Editing a nanobody against a cold-shock domain protein

The target, a cold-shock domain (CSD) protein or one domain of it: MTTGTVKKLVSDRGFGFITADDGKDYFFHRDGLDRSLDFDRLSGGEKVTFEVESSPRGPRAAKVSAA

The starting nanobody: QVQLVESGGGSVQAGGSLRLSCAASGNLSSFKLLGWFRQAPGKEREGVAALRTSDGSTYYADSVKGRFTVSLDNAKNTVYLQMNSLKPEDTALYYCAASNIFRRLNVFQEEIYDYWGQGTQVTVSA

Modelled complex:
């Protein structure tokens, strides 16, 4: 369980980045948001919790929920 | 609008070499990240090699490290993929792509790439 803030949004392509409290950036796709969040309502600055998923494409934030 | 066009694909026997080229209508060095991807029949598209334009750093999938080299020729506005010691599992449609986003840990995340070529076929026979 990792905590961070939504930092960068690429709304027209359905993804963004979360800056975790440790300073690392994590990619997230809109499909990785939990029901507590609506991608189309994100504006940046939201506090979130998430799980880090590993993949050959790099780490990504999954099960992203409001903190 | 930037157009990317790959060339240099073809058929080769295992152990052979090919060099792919990707030409662009716009200045490639104005992007932050240039990448090569490939898709074999029945498989998901995967990242192969990437180049960060600001400092020339290169990134490779584990399956191609030591065999493939990505480079950028600014004078020719062309990014290359030199493929050596080719194996049948390298058979795929190869795409070049360009992005205005760089994240070191996500250089192979397809969603960050804005522009894609049509692909060039590479076939490696046993």
């Amino acid at each position: 369980m990792t905590t961070g803030t939504v930092k960068k949004l690429v709304s027209d392509r359905g993804f963004g980045f979360i800056t975790a409290d440790d300073g690392k950036d994590y990619f997230f796709h809109r499909d990785g948001l939990d029901r507590s969040l609506d991608f189309d309502r994100l504006s940046g600055g939201e506090k979130v919790t998430f799980e880090v998923e590993s993949s050959p494409r790099g780490p990504r934030a999954a099960k992203v929920s409001a903190a | 609008q930037v157009q990317l066009v790959e060339s240099g694909g073809g058929s080769v026997q295992a152990g052979g070499s090919l060099r792919l080229s990707c030409a662009a209508s716009g200045n490639l060095s104005s992007f932050k990240l240039l990448g090569w991807f490939r898709q074999a029949p029945g498989k998901e598209r995967e990242g192969v090699a990437a180049l960060r334009t600001s400092d020339g750093s290169t990134y490779y999938a584990d399956s191609v490290k030591g065999r493939f080299t990505v480079s950028l020729d600014n004078a020719k506005n062309t990014v290359y993929l030199q493929m050596n010691s080719l194996k049948p599992e390298d058979t795929a449609l190869y795409y070049c792509a360009a992005s205005n986003i760089f994240r070191r840990l996500n250089v192979f995340q397809e969603e960050i790439y804005d522009y894609w070529g049509q692909g060039t076929q590479v076939t490696v026979s046993a």

The site is a face of the target where strands present aromatic F15, F17 and F27 beside charged K8, D25 and R60, with R13, R57 and P59 in nearby loops. The binder meets it mainly through its CDR3 loop, while its framework residues E44 and R45 contact target R57. Numbering is sequential along each chain, not by an antibody scheme.

All structures and binding effects here are computed, not measured in a laboratory. Each trial edits the template, meaning the best design so far, and is compared with it.

What does L105E do in the binder's CDR3? It is predicted to weaken binding. L105 rests against target P59, and the variant has no reliable modelled placement. A charged carboxylate is probably a poor partner for the nonpolar proline ring. The template keeps L105.

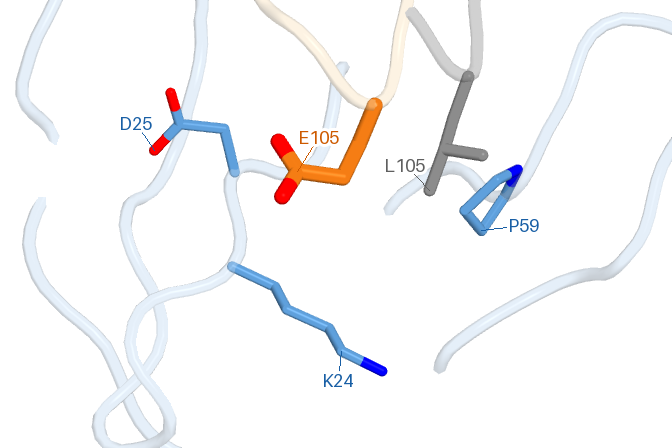
L105E near target K24, D25 and P59, with the old side chain gray, the new one orange and target residues blue. In every panel, a dashed line is a polar contact in that particular model; only those that persist from model to model count as bonds in the text.

How does E111M, further along CDR3, fare? It brings a large predicted loss and is dropped. E111 lies against target F15 and F27, which might seem to suit methionine, yet the variant cannot be placed with confidence. The acid may matter on a face so rich in arginine.

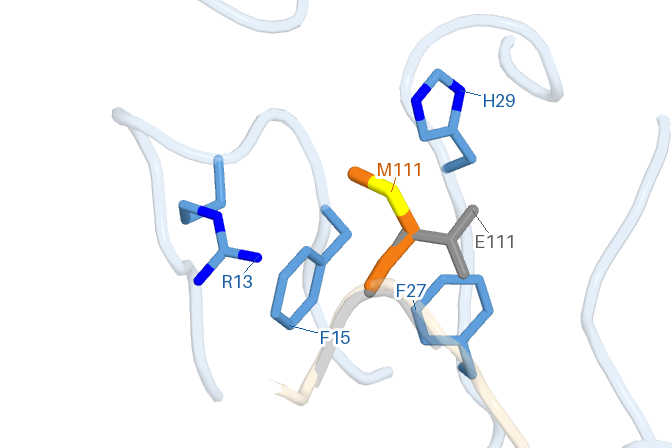
E111M with target R13, F15, F27 and H29.

What happens with R103V, also in CDR3? Predicted binding is reduced, so R103 stays. The arginine lies along target F17 and forms a salt bridge with D25. Valine has neither its reach nor its charge, a likely reason that no dependable pose emerges.

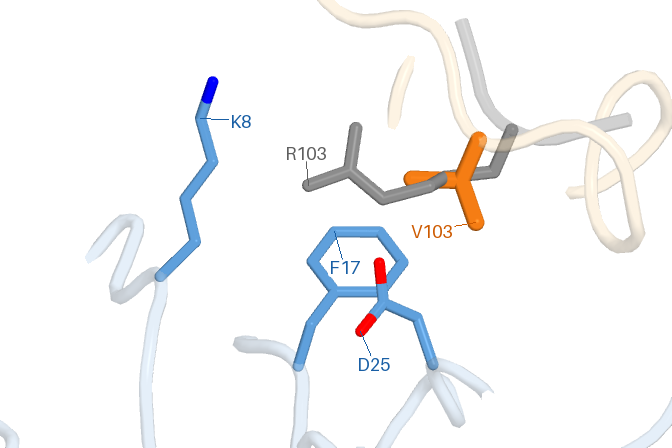
R103V with target K8, F17 and D25.

What is the effect of E110L in CDR3? Predicted binding is essentially unchanged. The glutamate's salt bridge with target R57 gives way to leucine leaning against the same arginine. Nonpolar contact may make up for the lost charge pair. The template retains E110.

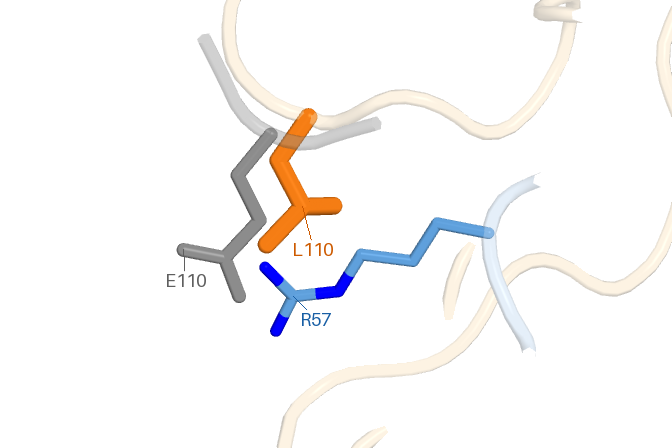
E110L beside target R57.

How does the CDR3 edit N106Y compare? It is computed to be about neutral and is not adopted. N106 hydrogen-bonds to the backbone of target P59. Tyrosine keeps that bond, adds others to the D25 and F27 backbones, and touches F17, Y26, F27, G58 and P59. Binder Q109 gains a hydrogen bond to target R60, while binder L105 leaves P59. The contacts do not explain why this richer interface yields no predicted gain.

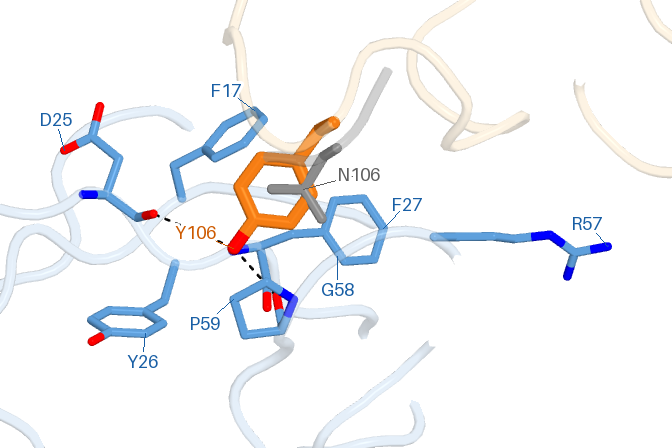
N106Y among target F17, D25, Y26, F27 and P59.

What comes of F108R in CDR3? It is expected to hurt, and F108 remains. The phenylalanine only grazes target P56 and R57, and the variant's placement is uncertain. A positive charge so near R57 may be repelled.

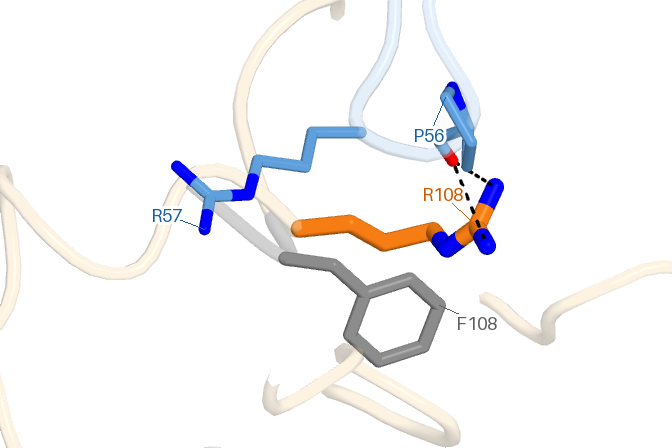
F108R beside target P56 and R57.

What about N106H? It is predicted to strengthen binding greatly and becomes the template. Histidine gives up the hydrogen bond to target P59, makes one to the D25 backbone, and nestles among F17, D25, Y26, F27 and P59. Binder L105 gains contact with target K24 and binder Q109 with R57, while binder I101 loses F17. A compact polar ring may fit this partly aromatic pocket better than the bulkier tyrosine.

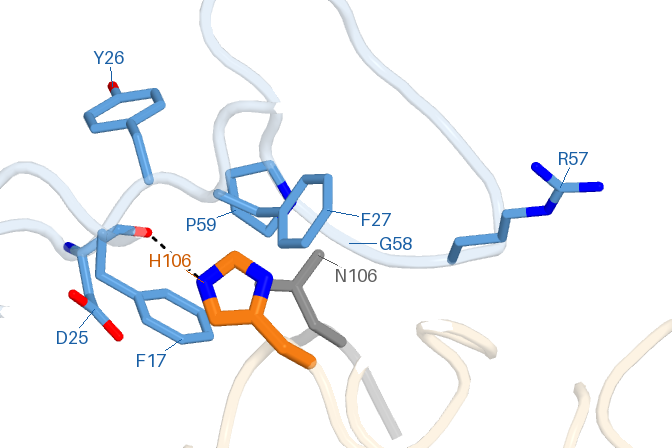
N106H among target F17, D25, Y26, F27 and P59.

What does D114A do, near the end of CDR3? Predicted binding is improved, and the edit joins the template. The aspartate's salt bridge with target R13 disappears, and alanine scarcely reaches that residue. Meanwhile binder E111 gains a salt bridge with target R60, and binder Q109 leaves R57. The loop may settle better without the pull toward R13.

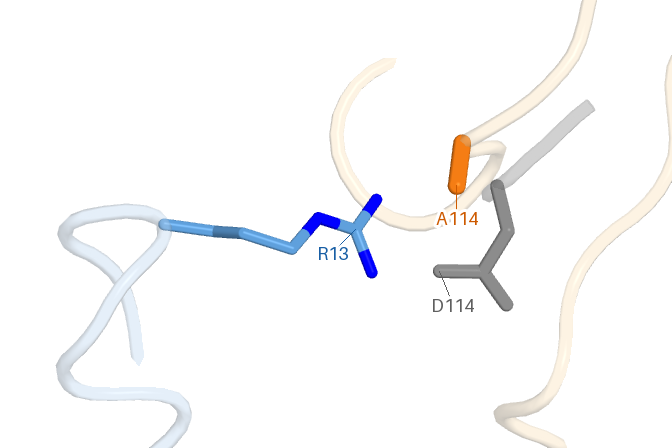
D114A beside target R13.

How does R103H fare? It is computed to be strongly unfavorable and is set aside. In this template R103 touches target K8 and F17 and pairs with D25. Histidine keeps F17 but loses K8 and offers D25 only a hydrogen bond. Binder H106 also shifts away from target Y26 and F27 toward G58, suggesting that the arginine helps position it.

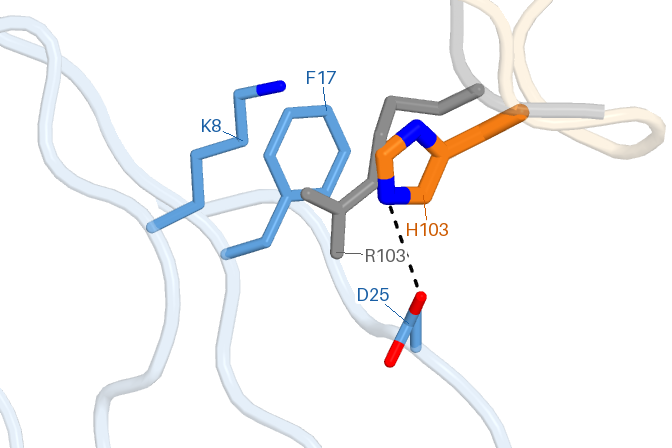
R103H with target K8, F17 and D25.

What do the CDR3 edits H106L and I112L do together? They give a large predicted loss, and neither is kept. H106 hydrogen-bonds to target D25, while I112 rests on F15 and bonds through its backbone to R13. Leucine cannot replace histidine's polar ring, but with two edits and no trustworthy pose, the cause cannot be assigned.

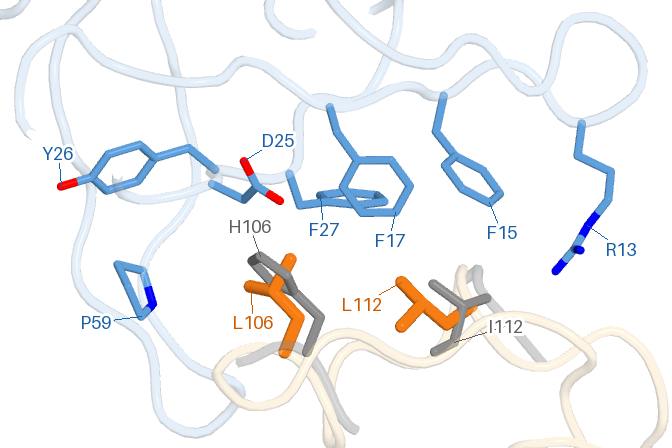
H106L and I112L with target R13, F15, F17, D25, Y26, F27 and P59.

What follows from E110Y with I112Y? Predicted binding is sharply reduced, so the template stands. The pair removes the acid facing target R57 and enlarges the side chain on F15. Bulky rings may crowd the interface, but the modelled arrangement is unreliable and either edit could be responsible.

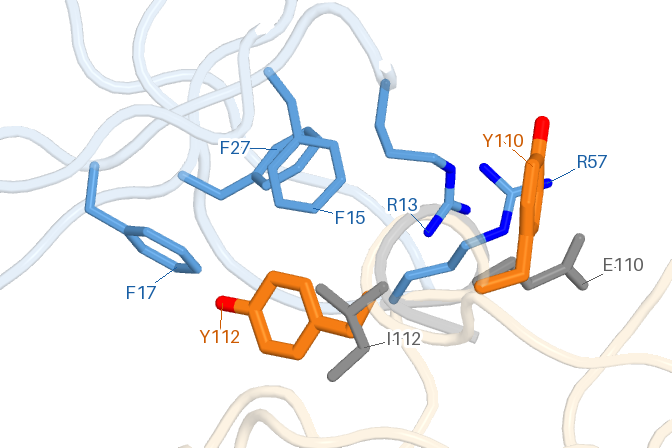
E110Y and I112Y with target R13, F15, F17, F27 and R57.

How does E111I compare? It is expected to hurt badly and is discarded. E111 now pairs with target R60, lies against F15 and F27, and makes a backbone hydrogen bond to R13. Isoleucine, like methionine earlier, leaves the pose uncertain, which suggests that nonpolar contact cannot stand in for the acid.

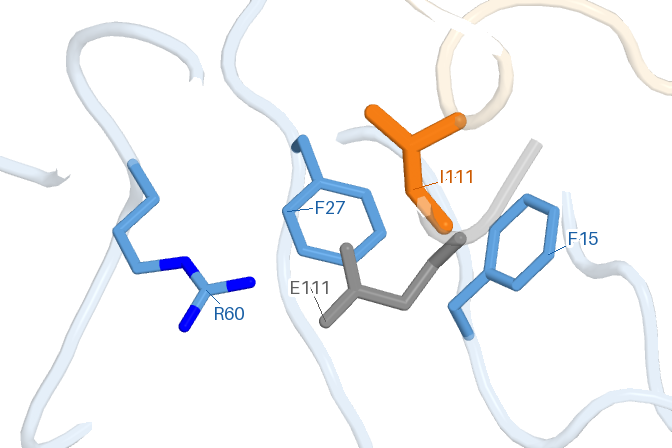
E111I with target F15, F27 and R60.

What happens with Y113R and A114I, at the end of CDR3? The pair is predicted to weaken binding greatly and is not carried forward. Both original residues only brush target R13, and the variant has no convincing placement. Charge repulsion or added bulk could be at fault; this trial cannot separate them.

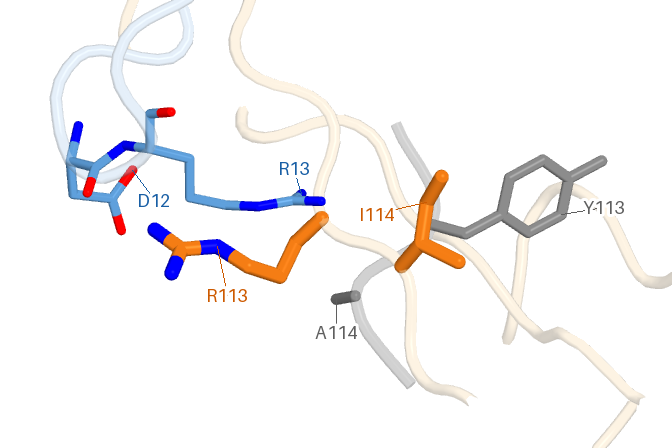
Y113R and A114I, laid onto the earlier design's pose, near target D12 and R13.

What is the effect of E110R? It brings a large predicted loss, so E110 stays. The salt bridge with target R57 becomes a close meeting of positive charges, and framework R45 loses its backbone hydrogen bond to R57. Binder Q109 gains contact with target R57 and R60, apparently without compensating. Since leucine was tolerated in an earlier template, repulsion probably matters more than the missing bridge.

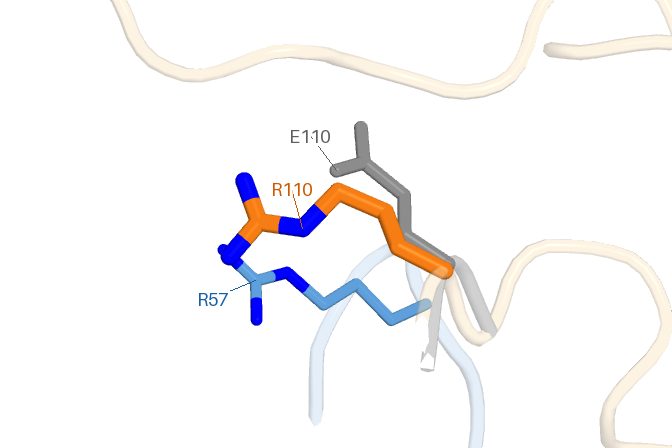
E110R beside target R57.

What about R103I? It is computed to be very unfavorable, and the template is unchanged. Isoleucine touches target F17 and D25 but cannot form the salt bridge. Binder H106 loses its hydrogen bond to the D25 side chain, and binder E111 its bridge to target R60, so the disturbance seems to spread along the loop.

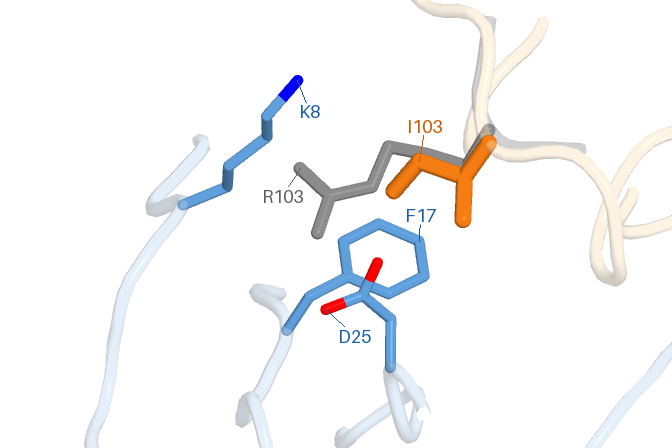
R103I with target K8, F17 and D25.

What does R103G do? Predicted binding is greatly reduced, and R103 is retained. Glycine leaves no side chain to meet target K8, F17 or D25, and the binder's position becomes uncertain. As with valine, histidine and isoleucine, the likely problem is the loss of a long, positive side chain.

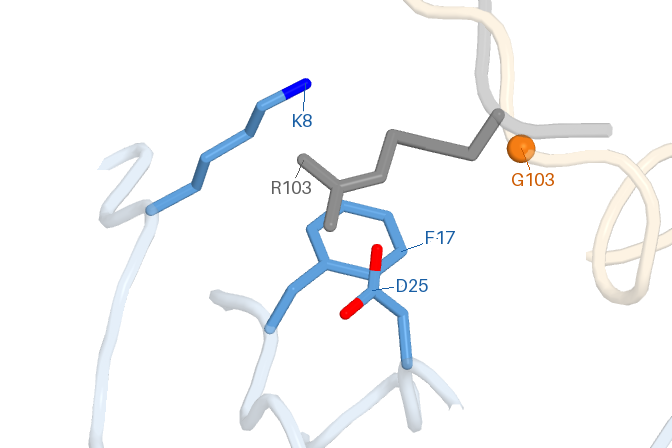
R103G with target K8, F17 and D25.

How do the CDR3 edits Q109N and E110D fare together? They are predicted to strengthen binding, and both enter the template. Each shortens a side chain while preserving its chemistry. N109 keeps contact with target F27 and adds R57, and D110 retains the R57 salt bridge. Binder I101 regains target F17 and binder I112 regains F27, although binder H106 loses its bond to the D25 side chain. The loop may sit more snugly, but neither edit can be credited alone.

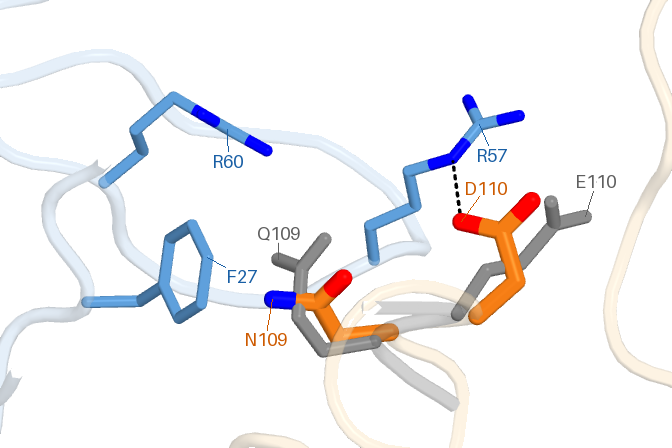
Q109N and E110D with target F27, R57 and R60.

The best design overall carries N106H, Q109N, E110D and D114A. Its modelled interface is confident, and its predicted binding is greatly improved over the start.

Its sequence: QVQLVESGGGSVQAGGSLRLSCAASGNLSSFKLLGWFRQAPGKEREGVAALRTSDGSTYYADSVKGRFTVSLDNAKNTVYLQMNSLKPEDTALYYCAASNIFRRLHVFNDEIYAYWGQGTQVTVSA

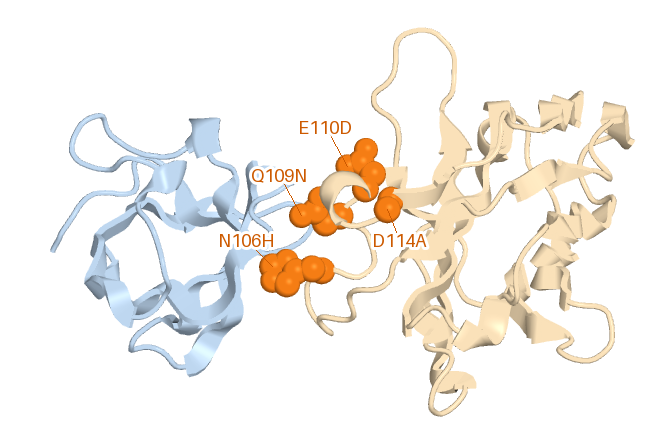
The final complex, with the target pale blue, the binder pale orange and side chains that differ from the start as orange spheres.

For this target, the predictions favor a CDR3 that covers the aromatic patch and answers the charges around it. Binder positions 103, 106 and 111 appear to carry the interface: a long, positive arginine reaching target D25, a compact histidine among F17, Y26, F27 and P59, and a glutamate lying on F27 and pairing with R60. Nonpolar binder I101 and I112 cover the target's phenylalanines, and binder L105 covers P59. Near target R57, the favored pair is short N109 and acidic D110, supported by framework E44 and R45. At binder position 114, alanine is preferred to aspartate, and the backbone of 111 to 113 holds target R13.

The predictions argue against replacing binder R103, making 111 nonpolar, putting an acid at 105, or placing arginine at 108 or 110 near target R57. Extra contacts or salt bridges do not by themselves ensure a predicted gain.